Designing a minibinder against a Bacillaceae thioredoxin family protein

A phenylalanine sits in a loop of our target, a thioredoxin family protein from Bacillaceae, offering its aromatic ring beside a leucine and a histidine. Facing it is a helical minibinder of 93 residues. Every structure and binding effect discussed here is inferred by computation, and none has been observed in an experiment.

Target sequence, possibly one domain of the protein: MNDKKSIIYFYTKNNCKLCEDVKQLLQILQMDYQFTIVEQNIYKNDTLLEKYFLHIPVVKAGDMEISAEEISFATLEQFLQEHLT

Starting binder: SSPRRFLRGVLRRASAEMRRRDPEVADQLERLLRAVEARDRGVSARSLYESLSPDAQIALARALLEARGSKRPPEFVRPSAIVDFIAYAAGLQ

In silico complex, binder last:
Amino acid sequence: MNDKKSIIYFYTKNNCKLCEDVKQLLQILQMDYQFTIVEQNIYKNDTLLEKYFLHIPVVKAGDMEISAEEISFATLEQFLQEHLT
Amino acid sequence: SSPRRFLRGVLRRASAEMRRRDPEVADQLERLLRAVEARDRGVSARSLYESLSPDAQIALARALLEARGSKRPPEFVRPSAIVDFIAYAAGLQ
């Protein structure tokens, strides 16, 4: 129970090219950083949909989020460096 | 559904708020509201959205953001996010 890596939530939907691009960035960063990606399709949960439909893709670490308009490889790496435990 | 009720509420409020300041935008938001209410599956969400003027598109994005308590500038909202939500909430293609 206490052996898990840091968890990164990834809020996405089907048929989203930008979401696919951001997922690839996260997978590249897993080569250098220890975390598990928990991917959640917001269209399968109305609470997630109402919260995130304007902002996907969204990457969340703990209580902190970075959303589509902010994400580049550099900003995503910096976000992970600042918020991974 | 909850997403449909949310979209209808946003459109109704936004069209009413714009009525005096920009009647052309208010008319466009009202037409979108009627299309959502009609459940006409022969109409695509993309075509409905693209029929809006740029000013109406910005007004819609602002209204959606405000309804979620977001202070994000409406010009940063991707059109595809709005189109996909309209399609889902209204049962359109």
């Amino acid at each position: 129970m206490n052996d898990k890596k840091s968890i990164i939530y990834f809020y996405t939907k089907n048929n989203c090219k930008l979401c696919e691009d951001v997922k690839q960035l996260l997978q590249i960063l897993q080569m250098d950083y220890q975390f598990t990606i928990v991917e959640q399709n917001i269209y399968k949960n109305d609470t997630l949909l109402e919260k995130y439909f304007l902002h996907i893709p969204v990457v969340k670490a703990g209580d902190m989020e970075i959303s589509a308009e902010e994400i580049s490889f550099a900003t995503l790496e910096q976000f992970l460096q600042e918020h991974l435990t | 559904s909850s997403p449909r009720r949310f979209l209808r509420g946003v459109l109704r409020r936004a069209s009413a708020e714009m009525r005096r300041r920009d009647p052309e935008v208010a008319d466009q938001l009202e037409r979108l509201l009627r299309a959502v209410e009609a459940r006409d599956r022969g109409v695509s969400a993309r075509s409905l959205y693209e029929s809006l003027s740029p000013d109406a598109q910005i007004a819609l994005a602002r209204a959606l953001l405000e309804a979620r308590g977001s202070k994000r500038p409406p010009e940063f909202v991707r059109p595809s996010a709005i189109v996909d939500f309209i399609a889902y909430a209204a049962g359109l293609q």

That ring is the target's Phe53, followed by Leu54 and His55. The target's Tyr43, Asp46, Leu49 and Glu50 lie in a nearby helical stretch, and its Lys13 in another loop. Each mutant is built from the best design so far and compared with it. Substitutions are always in the binder.

1. In the binder's first helix, Ser2 hydrogen-bonds to the target's Glu50, while in its fifth, Tyr88 rests against the target's Tyr43 and Leu49. What follows from Ser2 to Arg together with Tyr88 to His? Prediction: the mutant binds better and becomes the best design so far. Arg2 forms a salt bridge with Glu50, His88 keeps the tyrosine's partners, and the binder's Leu64 slips off the target's Phe53. The charge pair may help, but this mutant cannot separate the substitutions.

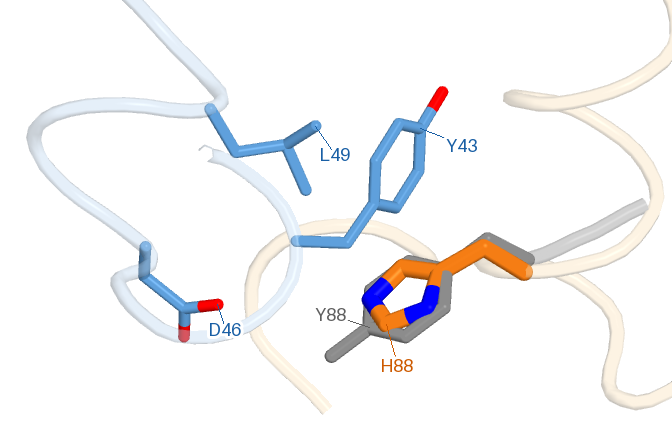
Tyr88 to His near Tyr43, Asp46 and Leu49, with the old side chain gray, the new one orange and target residues blue. Here and below, any dashes link polar atoms that lie close in one sampled model; the description keeps to bonds found in a majority of the models.

2. Leu64, in the fourth helix, now leans on the target's Leu54. What does Leu64 to Lys do? Prediction: the change is computed to be strongly unfavorable, and leucine stays. The model finds no reliable placement for the binder, perhaps because a charged group is costly to bury against a hydrophobic surface.

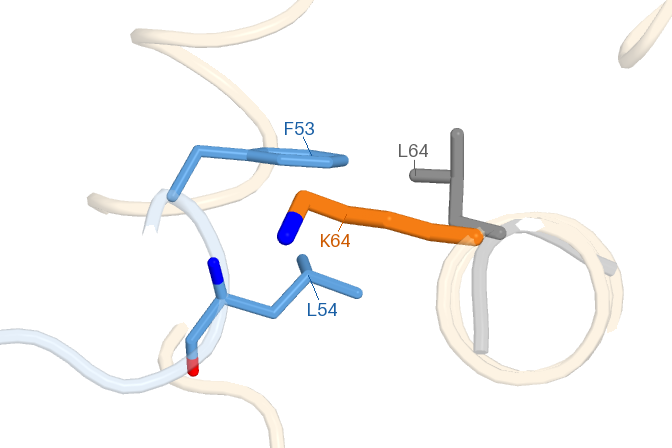
Leu64 to Lys, overlaid on the earlier pose, beside the target's Phe53 and Leu54.

3. Asp22 lies in a binder loop and has no lasting contact with the target. How does Asp22 to Asn fare? Prediction: binding is essentially unchanged, and the substitution is not kept. Asn22 also stays clear of the target, so its lost charge probably matters little, although Leu64 regains the target's Phe53.

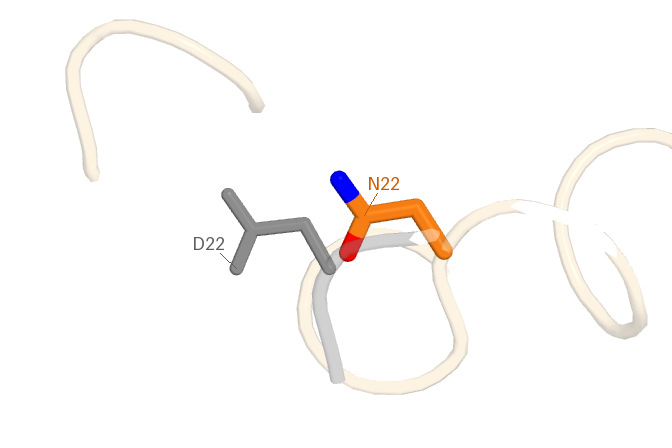
Asp22 to Asn, with no target residue near enough to draw.

4. From another binder loop, Arg72 hydrogen-bonds to the target's His55 and Ser67, forms a salt bridge with its Glu69, and packs against both His55 and Glu69. What about Arg72 to Leu? Prediction: this mutant binds better, and we carry it forward. Leu72 keeps only the packing, but the binder's Ser70 now hydrogen-bonds to His55, and Leu64 again reaches the target's Phe53. Exposed salt bridges can be worth little, and a compact side chain may let its neighbours settle.

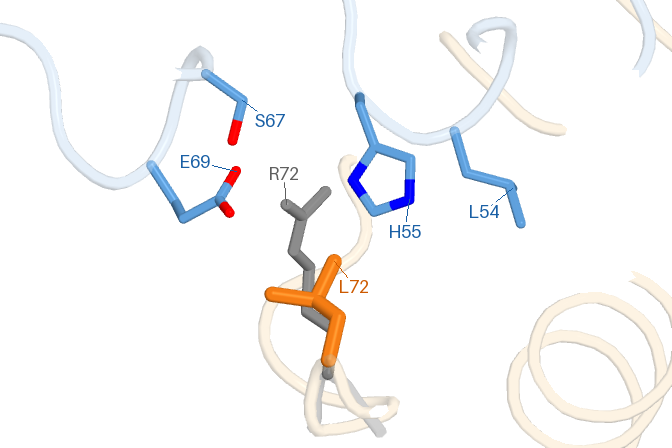
Arg72 to Leu among the target's Leu54, His55, Ser67 and Glu69.

5. Asp84, in the fifth helix, lies against the target's Lys13 and forms a salt bridge with it. Where does Asp84 to Asn lead? Prediction: the mutant binds far worse, so aspartate remains. Asn84 still touches Lys13 but has neither a salt bridge nor a hydrogen bond to it, and Leu64 loses the target's Leu54. The likely cost is leaving the lysine without a polar partner here.

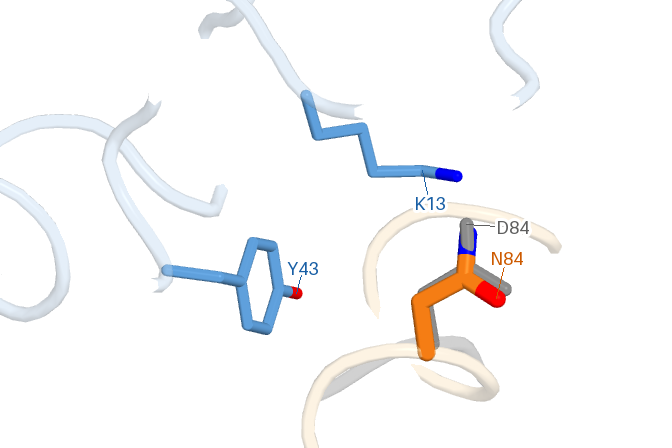
Asp84 to Asn beside the target's Lys13 and Tyr43.

6. Next to Asp84 and its salt bridge, the binder's Phe85 packs against the target's Leu49 and Phe53 and makes a backbone hydrogen bond to its Tyr43. What happens with Asp84 to Trp plus Phe85 to Ile? Prediction: the pair is computed to be very unfavorable and is dropped. No dependable complex emerges. Losing the lysine's partner or replacing a flat ring with a branched chain could each be responsible.

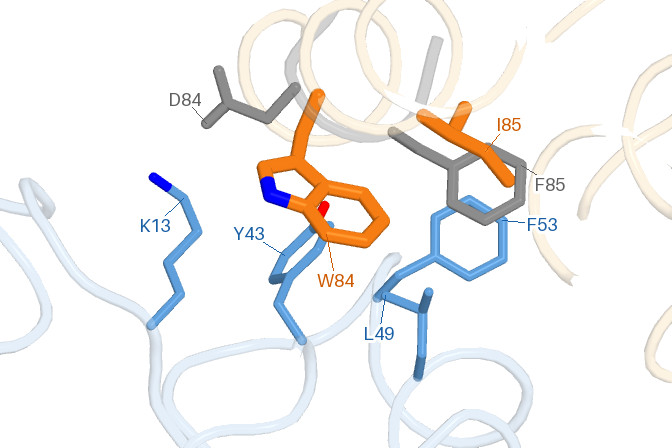
Asp84 to Trp and Phe85 to Ile, overlaid on the earlier pose, near the target's Lys13, Tyr43, Leu49 and Phe53.

7. Ala81, also in the fifth helix, only grazes the target's Tyr43, Phe53 and Leu54, while Asp84 pairs with its Lys13. What comes of Ala81 to Glu with Asp84 to Ala? Prediction: binding is much worse, and neither is retained. The binder's position becomes uncertain. An acid one turn away apparently cannot stand in for Asp84, though either substitution may do harm.

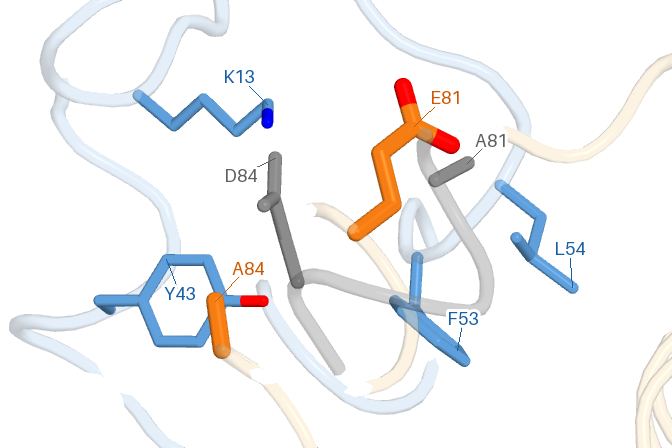
Ala81 to Glu and Asp84 to Ala near the target's Lys13, Tyr43, Phe53 and Leu54.

8. The binder's Phe6, in the first helix, touches the target's Phe53, and Leu64 touches both Phe53 and Leu54. How do Phe6 to Leu and Leu64 to Tyr fare together? Prediction: they are computed to be strongly unfavorable, and we set them aside. The model cannot settle on a binding arrangement. Shrinking one side chain while enlarging the other may spoil the fit around Phe53, but we cannot apportion the loss.

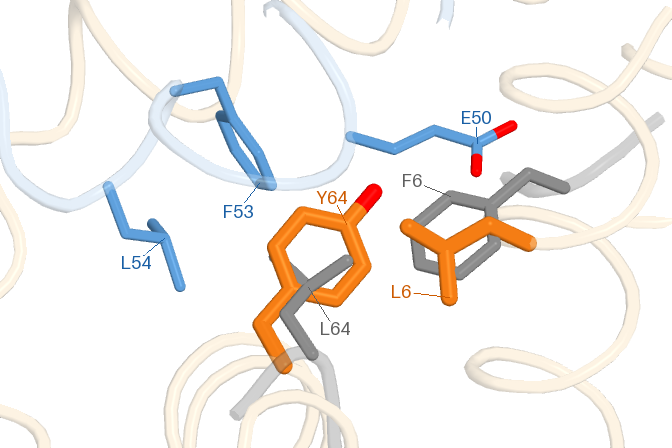
Phe6 to Leu and Leu64 to Tyr around the target's Glu50, Phe53 and Leu54.

9. Ala81 still makes only glancing contact with the target's Tyr43, Phe53 and Leu54. What is the effect of Ala81 to Asn? Prediction: the mutant binds far better and is now the best design so far. Asn81 hydrogen-bonds to the target's Lys13 and to the backbone of its Ile56. The binder's Ser80 also gains backbone and side-chain hydrogen bonds with Lys13, while Arg2 loses a contact with the target's Asp46. An amide can both donate and accept hydrogen bonds, which probably lets it link these target loops.

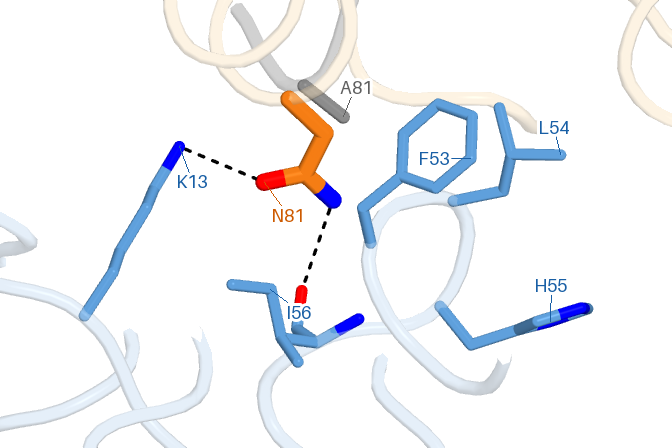
Ala81 to Asn among the target's Lys13, Phe53, Leu54, His55 and Ile56.

10. The binder's Leu72 rests on the target's His55 and Glu69. What should we expect from Leu72 to Asp? Prediction: a large loss of binding, so leucine is retained. No trustworthy pose is found. Aspartate would probably repel Glu69, and it lacks the hydrocarbon surface that both leucine and arginine offer.

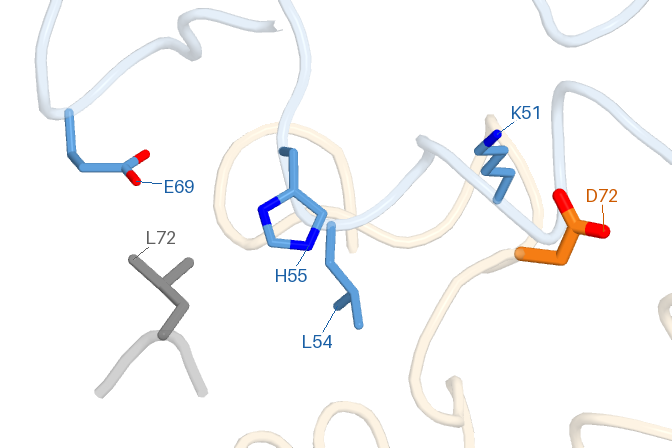
Leu72 to Asp, overlaid on the earlier pose, near the target's Lys51, Leu54, His55 and Glu69.

11. Ile82, in the fifth helix, just brushes the target's Leu54. What does Ile82 to Leu bring? Prediction: the change is computed to be neutral, and isoleucine stays. Leu82 makes the same faint contact, suggesting that either hydrophobic shape fits.

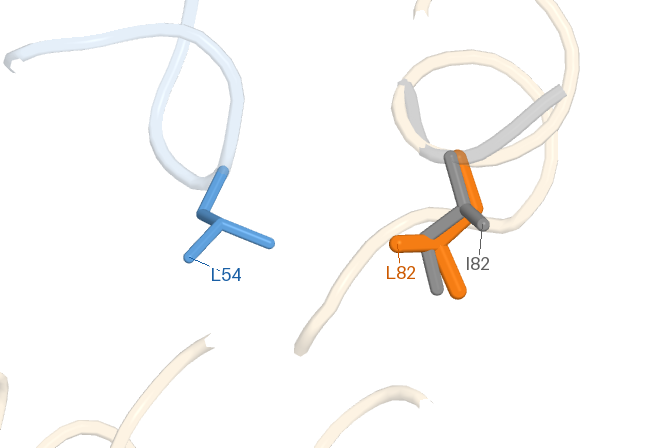
Ile82 to Leu beside the target's Leu54.

12. Back in the first helix, Phe6 lies against the target's Phe53. How about Phe6 to Met? Prediction: the mutant binds about as well and is not adopted. Met6 keeps the contact, so a long, flexible hydrophobic chain seems able to replace the ring.

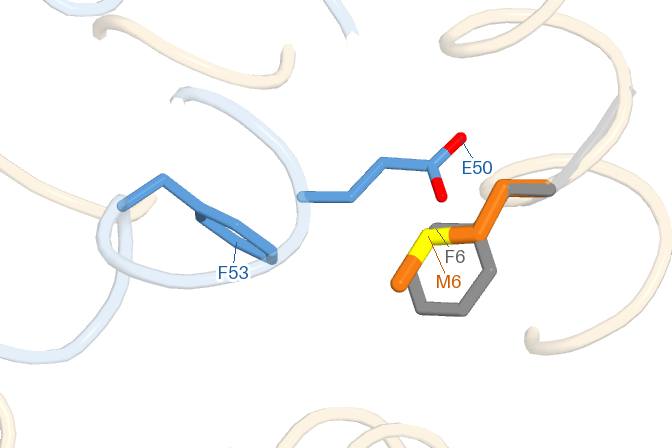
Phe6 to Met near the target's Glu50 and Phe53.

13. The binder's loop residue Ser70 hydrogen-bonds to the target's His55, and Ile82 skims its Leu54. What results from Ser70 to Thr with Ile82 to Asn? Prediction: the mutant binds far worse and is discarded. Thr70 loses the hydrogen bond and scarcely reaches Leu54 and His55, while Asn82 remains marginal. The binder's Val77 and Asn81 gain contacts with Leu54, but His88 leaves the target's Leu49. The missing bond or the new polarity at position 82 could be the cause.

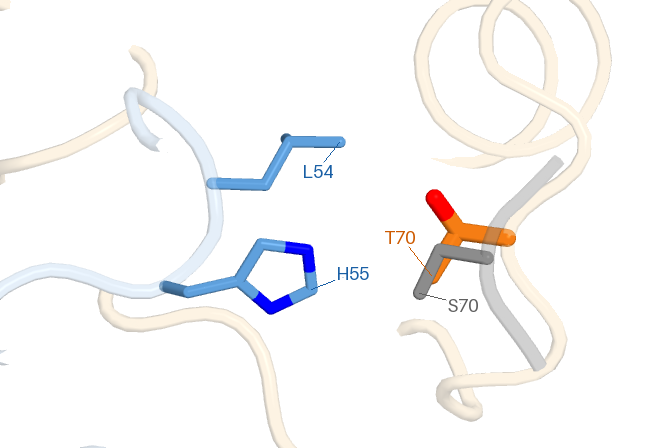
Ser70 to Thr beside the target's Leu54 and His55.

14. Asp84 still holds its salt bridge with the target's Lys13. What happens with Asp84 to Ser? Prediction: binding hardly changes, and we keep aspartate. Ser84 hydrogen-bonds to Lys13 and packs against it and the target's Tyr43, though Asn81 loses its bond to Lys13 and His88 its contact with the target's Leu49. Unlike Asn84, serine keeps a polar link, which may suffice without a charge. The comparison is imperfect, since Asn84 was tested before Asn81 was present.

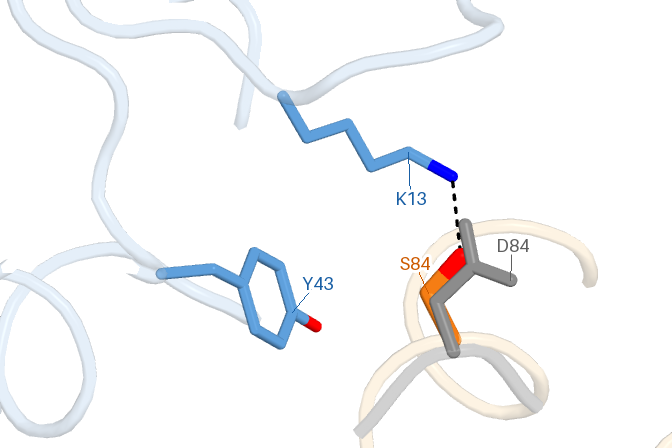
Asp84 to Ser beside the target's Lys13 and Tyr43.

15. The binder's Asn81 hydrogen-bonds to the target's Lys13 and Ile56 backbone. Where does Asn81 to Glu take us? Prediction: the change is computed to be unfavorable, and asparagine stays. Glu81 forms a salt bridge with Lys13 but merely packs against Ile56, whose backbone now bonds to the binder's Arg78. Ser80 loses its bonds to Lys13, and Leu64 lets go of the target's Leu54. The longer, charged side chain seems to disturb more than it adds.

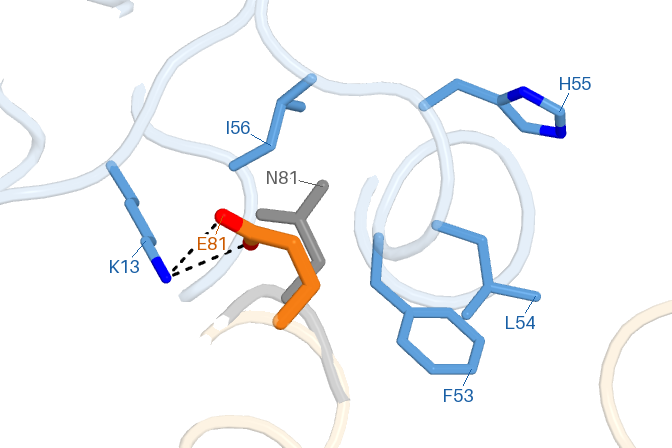
Asn81 to Glu among the target's Lys13, Phe53, Leu54, His55 and Ile56.

16. The binder's His88 sits against the target's Tyr43 and Leu49. What does His88 to Tyr, restoring the starting residue, do? Prediction: binding is much the same, and histidine is kept. Tyr88 has the same partners, so either ring appears to serve. This points to Arg2 as the source of the first mutant's gain, although the design has changed since then.

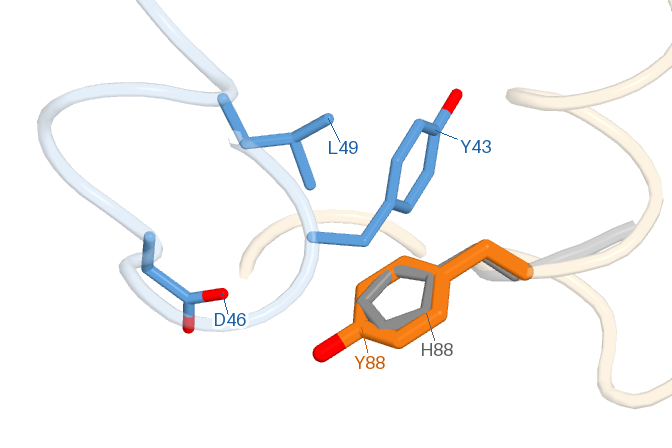
His88 to Tyr near the target's Tyr43, Asp46 and Leu49.

17. Leu64 covers the target's Phe53 and Leu54, while Asn81 bonds to its Lys13 and Ile56. What comes of Leu64 to Trp with Asn81 to Ser? Prediction: the pair is computed to be highly unfavorable and is not carried forward. The binder has no well-defined position. Tryptophan may be too bulky, or serine too short to span the loops, and this mutant cannot tell us which.

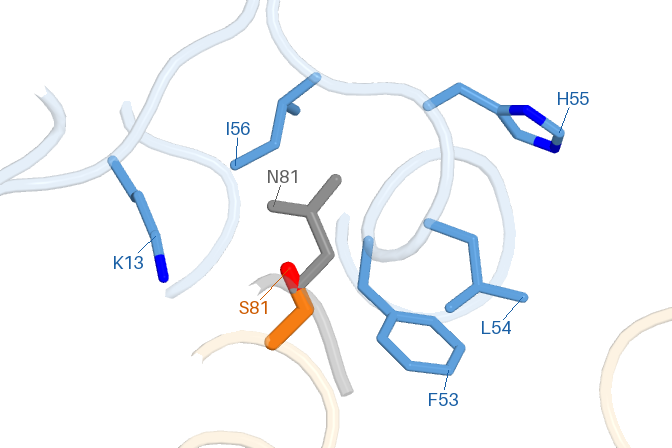
Asn81 to Ser among the target's Lys13, Phe53, Leu54, His55 and Ile56.

The best design overall is the ninth mutant, carrying Ser2 to Arg, Arg72 to Leu, Ala81 to Asn and Tyr88 to His. It is predicted to bind far better than the starting binder, with a confidently modelled interface.

Final binder: SRPRRFLRGVLRRASAEMRRRDPEVADQLERLLRAVEARDRGVSARSLYESLSPDAQIALARALLEARGSKLPPEFVRPSNIVDFIAHAAGLQ

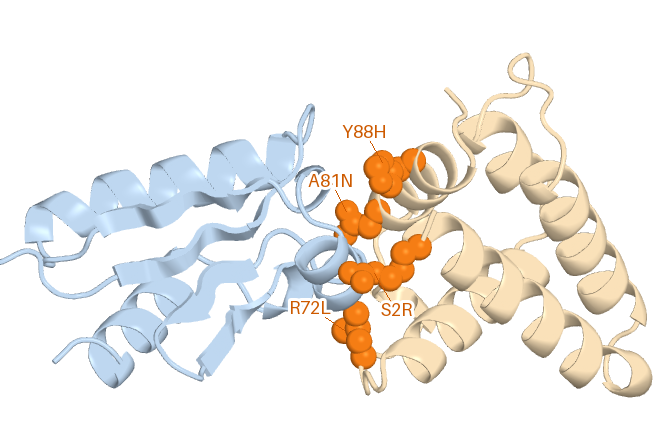
The final complex, with the target pale blue, the binder pale orange and side chains that differ from the start as orange spheres.

What, then, does this target want? The predictions favor hydrophobic cover for its Phe53 and Leu54, supplied by the binder's Leu64, Leu65, Phe85 and either Phe or Met at position 6. Around the target's Lys13 they favor short polar side chains: above all Asn81, which also reaches the target's Ile56 backbone, supported by Ser80 and by Asp or Ser at 84. At the edges, they favor Leu72 against the target's His55 and Glu69, with Ser70 bonded to His55, and probably Arg2 opposite its Glu50. Either His or Tyr at 88 suits the target's Tyr43 and Leu49.

The predictions argue against Lys at binder position 64, Asp at 72, Glu at 81 and Asn at 84. Large aromatics at 64 also deserve caution, though they were tested only alongside other substitutions. A salt bridge alone is a poor guide here, since computed binding improves when one is removed at position 72 and worsens when one is added at 81.